Client: What is the target, and where does the binder sit on it?

Consultant: It is a Bro-N domain-containing protein from Eubacteriales, possibly just one domain of it. The site is a largely hydrophobic surface of helices and strands, with an acidic patch alongside.

Client: Here is the target sequence: MDGIKTFTNKEFGTVRTIVKDGEPWFVGKDVAEILGYERTTKVISERIDDDDKFMVSSKTQSQFGIELGQRGGWLINESGLYSLILGSKLPKAKTFKR

And here is the starting minibinder, 92 residues long: MEENFDLKKLIKIGREQEDPEKFRKMLEEYMKYFKEKIKETEEKIKKSKSKKERRRLRKRLIRLEFYLLVVEYFFGEYLPALNFFLDIILNQ

In silico complex, binder last:
Amino acid sequence: MDGIKTFTNKEFGTVRTIVKDGEPWFVGKDVAEILGYERTTKVISERIDDDDKFMVSSKTQSQFGIELGQRGGWLINESGLYSLILGSKLPKAKTFKR
Amino acid sequence: MEENFDLKKLIKIGREQEDPEKFRKMLEEYMKYFKEKIKETEEKIKKSKSKKERRRLRKRLIRLEFYLLVVEYFFGEYLPALNFFLDIILNQ
């Protein structure tokens, strides 16, 4: 089982990552929940570019060594990660103004 | 100014804080640089006639905006969730 890493922080929770095609990919729901998005699957589907996300079905998730539930879930790459972080620039998530 | 930006190196330097005044000056230069590059990239998107080129430029814009966010974070703004994501980025 190659490339699975789990990062845990006591305050924020856990982010699961994998290596896919030699690049890091992140479980989108894990990232979006930490950032405070309410409708995590919807925001990833609507805001993340097709090149930056990958749907893993319930049928294929064992190939990646990751459990995403009966309906599967989105993986996002680094650009997708940046996009979610930037999109969470609500006043409570970012306070720096210069 | 150097145009070779390395995100992981910036994060490590910022956390080590061996020379705070030199680091602050470096952050000021990067902040100016990234703001200029963001503006330039936005102008290129407006002038581009290629849908494929605009898509590439928008991805570059996302990356530049994230780099600016990290620079602003080290300049004095504490963003706890961002620090966790920087840990993840360093360990990829």

How do they meet?

Consultant: Every structure and binding effect we discuss is computed, not measured. On binder helix 4, Phe84, Phe85 and Ile88 cover hydrophobic target residues including Phe7, Phe12 and Ile34. Helix 3 lays Phe66 against the target's Tyr82 and Ile85, while its Arg55 and Lys59 reach the acidic patch. This design is our first reference, the best so far, on which each variant builds.

Client: Would a variant with F66Q and P80W lose grip on the target?

Consultant: Yes, its predicted grip loosens greatly. In the reference, binder Phe66 rests on target Tyr82 and Ile85, and binder Pro80 on target Phe12. The variant cannot be placed reliably, so its contacts are unknown. Losing an aromatic ring to a polar amide could be responsible, as could crowding from tryptophan.

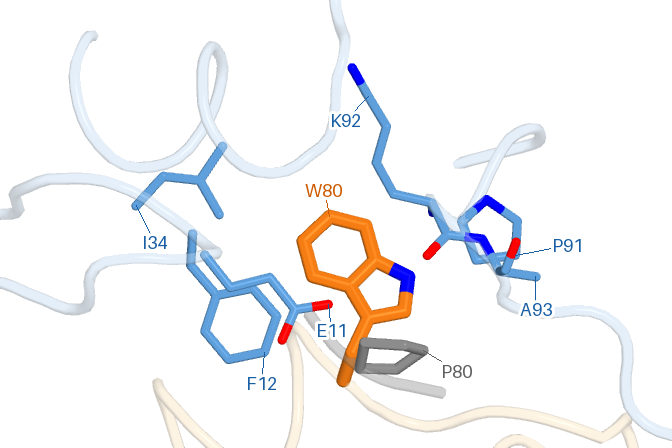
P80W is shown with the old side chain gray, the new one orange and target residues, including Phe12 and Ile34, blue. Only one of the repeated predictions is pictured each time, with dashes for its possible hydrogen bonds; only those that persist from model to model count as bonds in the text.

Client: Suppose someone swaps in F85L and I89R. Is that an upgrade?

Consultant: No, a large predicted downgrade. Binder Phe85 normally nestles among target Val31, Ile34, Leu35, Leu81 and Ile85, while binder Ile89 grazes target Leu81 and Tyr82. No trustworthy arrangement emerges for this variant. Leucine may underfill the pocket, and arginine may bring charge too near it.

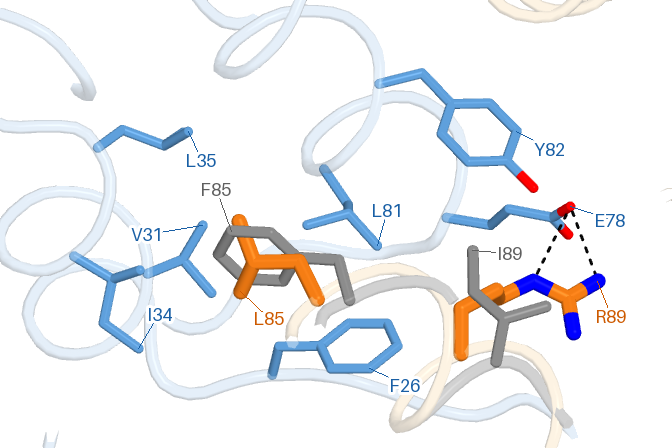
F85L and I89R appear with target Val31, Ile34, Leu35, Leu81 and Tyr82.

Client: Would E77Q with L79M improve on the reference?

Consultant: No, it is computed to be a lateral change, so neither is kept. Both lie in the binder loop before helix 4. Glu77 touches target Thr95 and Phe96 and hydrogen-bonds to the latter's backbone, whereas Gln77 has no lasting partner. Met79 reaches target Leu90, which Leu79 does not. The gain and losses may cancel.

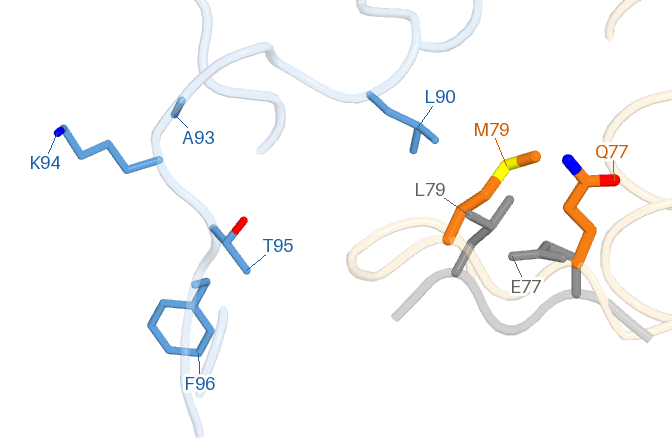
E77Q and L79M appear with target Leu90, Thr95 and Phe96.

Client: Do L69V and L79D sacrifice binding strength?

Consultant: No, predicted strength improves, and this becomes the reference. On helix 3, position 69 trades contact with target Leu86 for Phe96. The binder's Asp79 only brushes target Leu90, and its Ile89 settles against target Leu81. Aspartate may suit a loosely engaged loop better than leucine, but the two mutations' effects cannot be separated here.

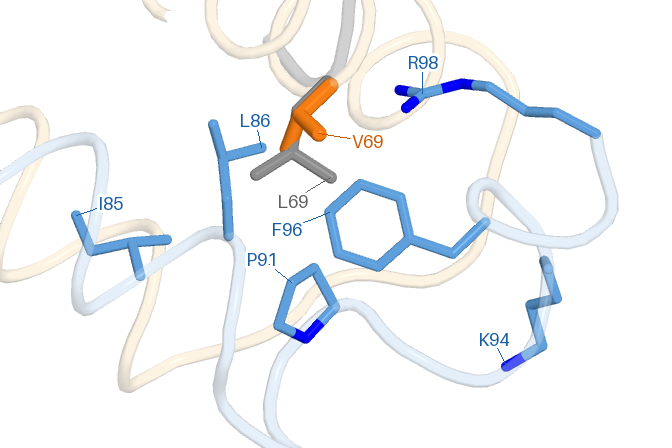
L69V appears with target Ile85, Leu86 and Phe96.

Client: If E65N and I88E were made, would the grip loosen?

Consultant: Yes, sharply, in the prediction. Binder Asn65 keeps the glutamate's contact with target Leu86. Binder Glu88 still lies against target Phe7, Val15 and Phe26, and adds a hydrogen bond to Thr17. That bond probably cannot repay the cost of taking a carboxylate out of water and putting it among greasy side chains.

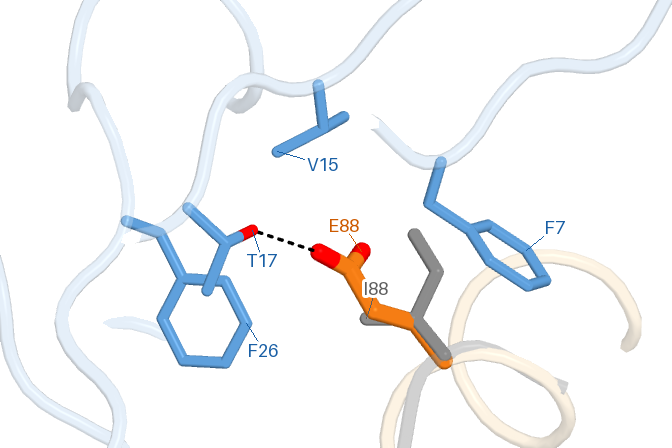
I88E appears with target Phe7, Val15, Thr17 and Phe26.

Client: Would V69L with E77Y be an upgrade?

Consultant: Yes, a predicted upgrade, and both carry forward. Binder position 69 returns to leucine and moves from target Phe96 to Lys92. Binder Glu77 has no stable contact by this stage, while Tyr77 also meets that lysine. A leucine and an aromatic ring can both lie along lysine's hydrocarbon stem, which may explain the gain.

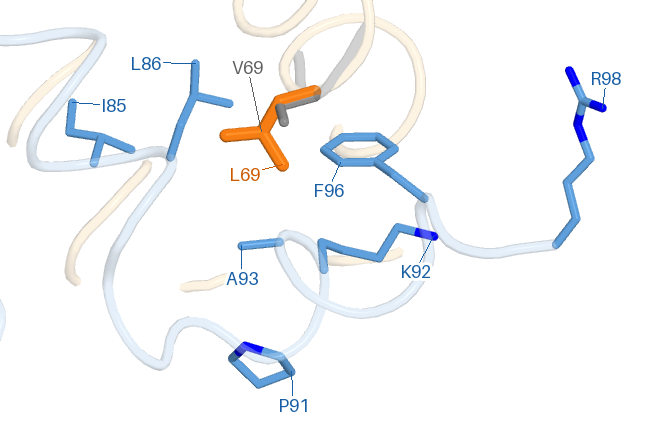
V69L appears with target Leu86, Lys92 and Phe96.

Client: Would replacing the reference with the L69F, N91D variant improve binding?

Consultant: No, it is modelled as a major setback. Binder Phe69 leaves target Lys92 for Ile85, Leu86 and Ala93. On helix 4, Asp91 keeps target Phe7 and adds a salt bridge to Lys5. However, binder Arg55 loses its bridge to target Asp49, and binder Ile89 loses target Leu81. Perhaps the local gains pull the binder out of its better seating.

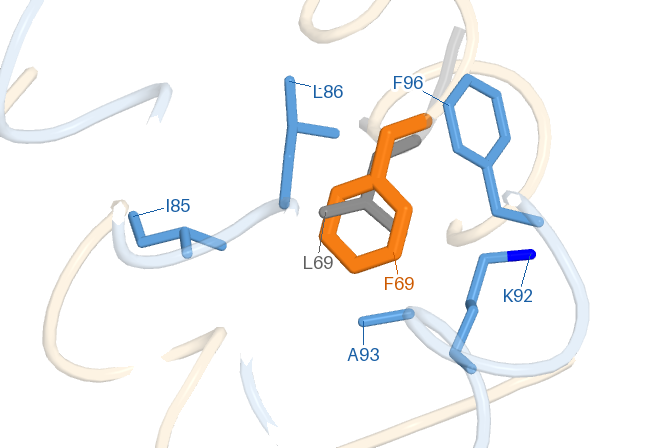
L69F appears with target Ile85, Leu86, Lys92 and Ala93.

Client: Do R55Q and F66A cost strength?

Consultant: Yes, much of the predicted strength goes. Binder Arg55 pairs with target Asp49 and Asp51, and neutral glutamine holds neither. Binder Ala66 still touches target Tyr82 but no longer reaches Ile85. Charge pairing and hydrophobic coverage shrink together, so either could dominate.

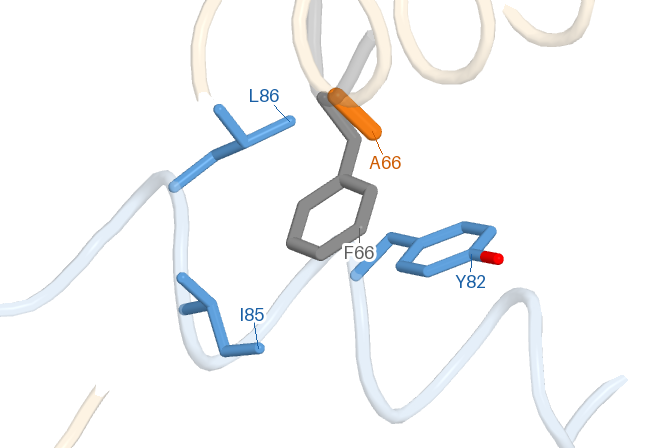
F66A appears with target Tyr82, Ile85 and Leu86.

Client: Would a variant carrying M31Y and F75K lose grip?

Consultant: No, its modelled grip tightens, making it the reference. Binder positions 31, on helix 2, and 75, on helix 3, have no persistent target contact before or after, and binder Leu69 actually loses target Lys92. The contacts do not explain this gain. An effect on the binder's own fold or surface is possible.

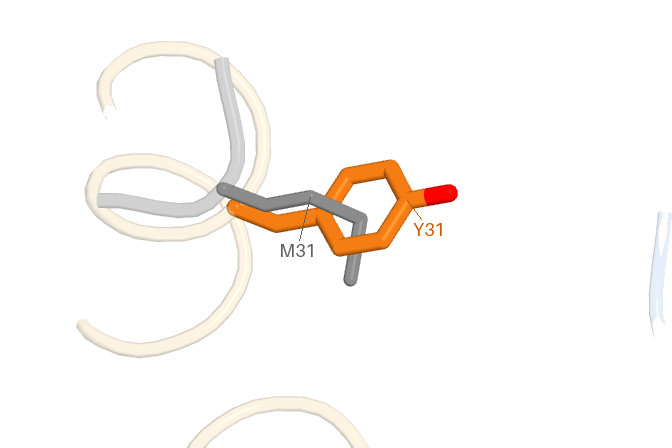
M31Y appears with no target residue close enough to draw.

Client: Suppose R55K and A81V go in. An upgrade?

Consultant: No, the prediction is more of a wash, and the reference stays. Binder Lys55 keeps arginine's bridges to target Asp49 and Asp51. On helix 4, Val81 retains alanine's contact with target Phe12 and adds Leu90, with no evident net benefit.

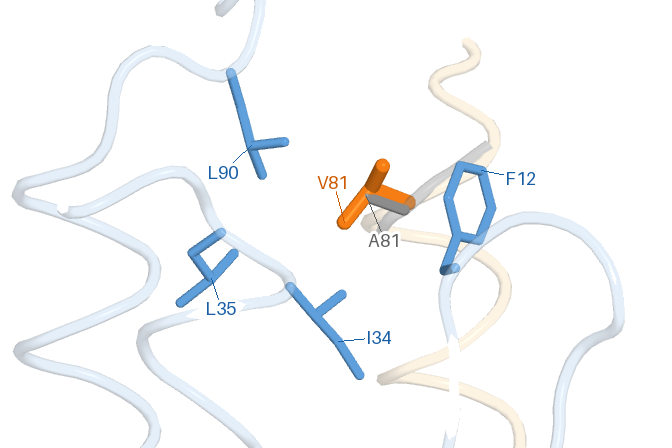
A81V appears with target Phe12 and Leu90.

Client: Would pairing R55K with L69R improve our hit?

Consultant: No, it is a sideways move in the prediction, and is not kept. Binder Lys55 again holds both target aspartates, suggesting that positive charge is what counts there. Binder Leu69 by now only skims target Ile85, Leu86 and Leu90, and arginine similarly skims Leu86, Leu90 and Pro91. Its charge can probably stay in water.

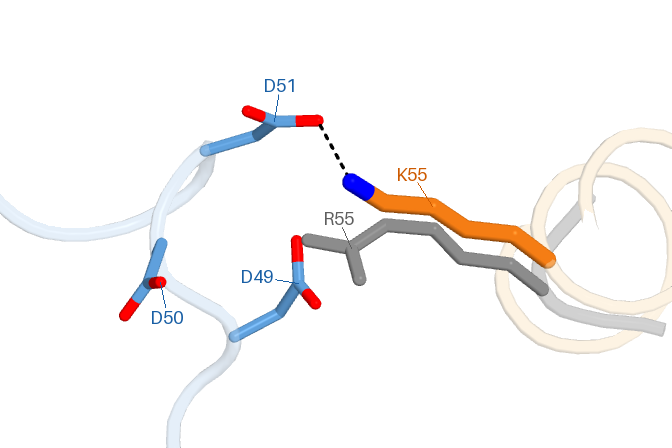
R55K appears with target Asp49, Asp50 and Asp51.

Client: Do F85Y and I88L sacrifice strength?

Consultant: Yes, computed strength falls. Binder Tyr85 keeps phenylalanine's pocket contacts and hydrogen-bonds to the backbone of target Val31. Binder Leu88 keeps target Phe7, Val15 and Phe26. Yet the binder's Phe84 and Ile89 lose target Thr8 and Leu81, respectively. The added hydroxyl or the altered branching may disturb a close fit.

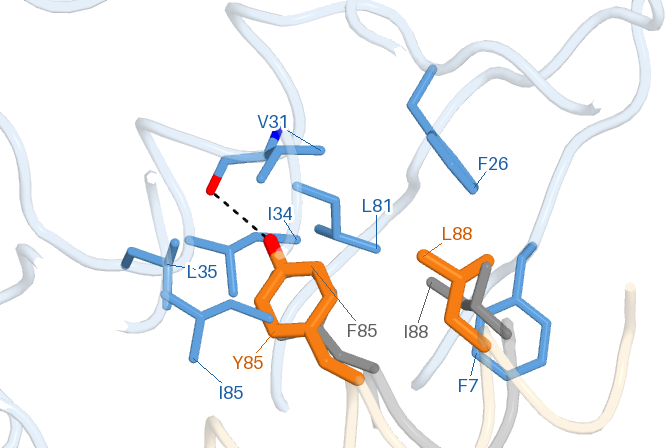
F85Y and I88L appear with target Phe7, Phe26, Val31 and Leu81.

Client: With F66V and F85W, would the binder lose grip?

Consultant: Yes, its grip is expected to loosen severely. Binder Val66 keeps target Tyr82 but exchanges Ile85 for Leu86. Binder Trp85 adds target Val15 to the pocket contacts, while binder Ile89 shifts from target Leu81 to Tyr82. Tryptophan may be too large to seat helix 4 as before, and valine too small to replace a ring.

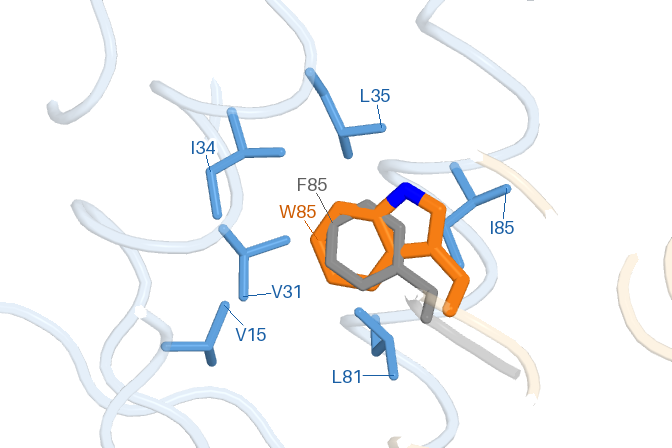
F85W appears with target Val15, Val31, Ile34, Leu35, Leu81 and Ile85.

Client: Suppose F85Y comes with F66M instead. Is that an upgrade?

Consultant: No, a predicted downgrade. Binder Met66 preserves the contacts with target Tyr82 and Ile85. Binder Tyr85 again bonds to target Val31, and binder Ile89 again loses target Leu81. Both tyrosine variants fare worse, which suggests the pocket dislikes the hydroxyl, although neither tests it alone.

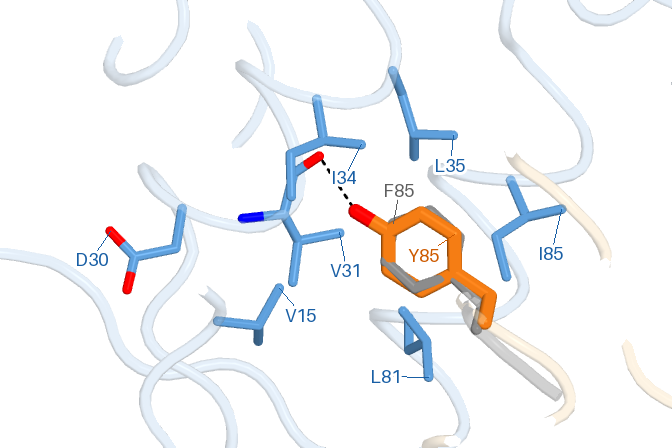
F85Y appears with target Val31, Ile34, Leu35 and Leu81.

Client: Would switching to D79Y and L82V be an improvement?

Consultant: No, a computed setback. Binder Asp79 now leans on target Leu90, and tyrosine gives that up, though binder Pro80 picks up the contact. On helix 4, Leu82 lightly touches target Ile85 and Leu90, while valine brushes only the former. Valine is also less comfortable in helices, so local shape may suffer.

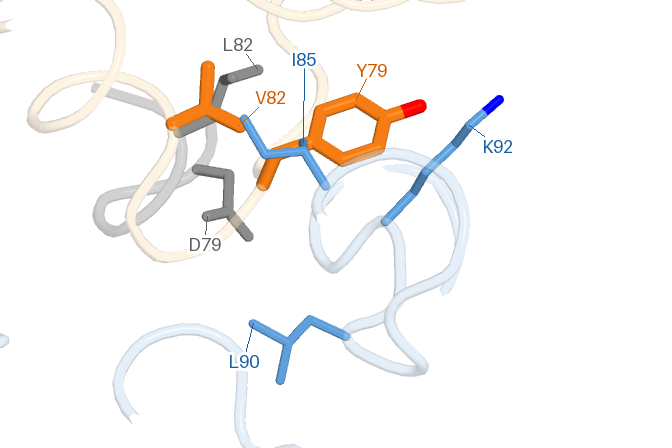
D79Y and L82V appear with target Ile85, Leu90 and Lys92.

Client: Do F84R and Q92I give up binding strength?

Consultant: Yes, predicted strength drops steeply. Binder Phe84 spans target Phe7, Thr8, Asn9, Phe12, Val15 and Ile34. Arginine retains only Phe12 and Ile34, with a hydrogen bond to the former's backbone. At the binder's tip, Ile92 keeps target Pro24 and adds Phe26 and Glu78. Other contacts slip, including binder Arg55's bridge to target Asp49. Losing the ring's broad coverage seems the likeliest cause.

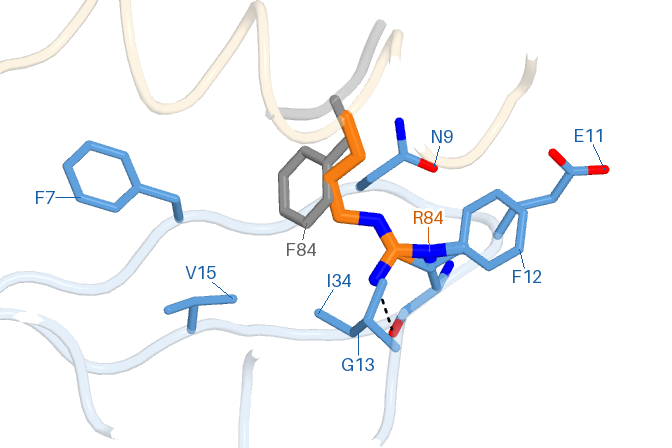
F84R appears with target Phe7, Asn9, Phe12, Val15 and Ile34.

Client: Which design comes out best overall?

Consultant: The one carrying M31Y, F75K, E77Y and L79D, with position 69 back at leucine. It is predicted to bind far better than the start, and its interface is modelled with confidence. Its sequence is: MEENFDLKKLIKIGREQEDPEKFRKMLEEYYKYFKEKIKETEEKIKKSKSKKERRRLRKRLIRLEFYLLVVEYFKGYYDPALNFFLDIILNQ

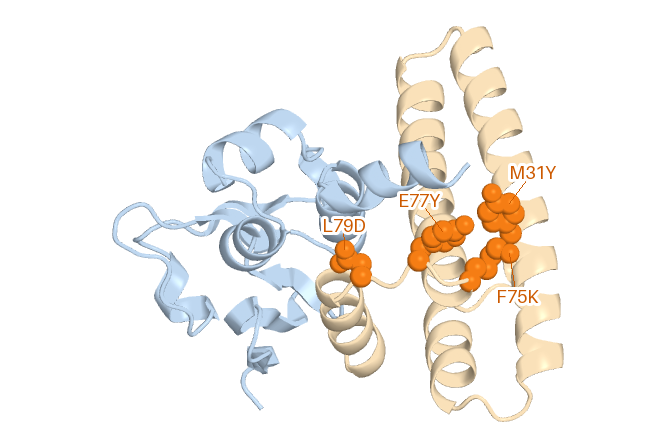
The final complex shows the target pale blue and the binder pale orange, with side chains that differ from the start as orange spheres.

Client: So what does this target want from a binder?

Consultant: The predictions favor a closely fitted hydrophobic face on helix 4. That means binder Phe84 across the target's Phe7 and Phe12 region, Phe85 in the pocket around target Val31 and Leu81, and Ile88 against target Val15 and Phe26. On helix 3, they favor Phe66 against target Tyr82 and Ile85, plus positive side chains at 55 and 59 facing the aspartates. Lysine or arginine serves at 55, while 59 is never varied.

The predicted gains come with changes outside that core, at binder Tyr31, Lys75, Tyr77 and Asp79, of which only Asp79 steadily touches the target in the final complex. Since mutations come in pairs, individual preferences remain inferences. The predictions argue against charge at binder positions 84 and 88, shrinking 66, or resizing 85, even when the replacement offers a new hydrogen bond.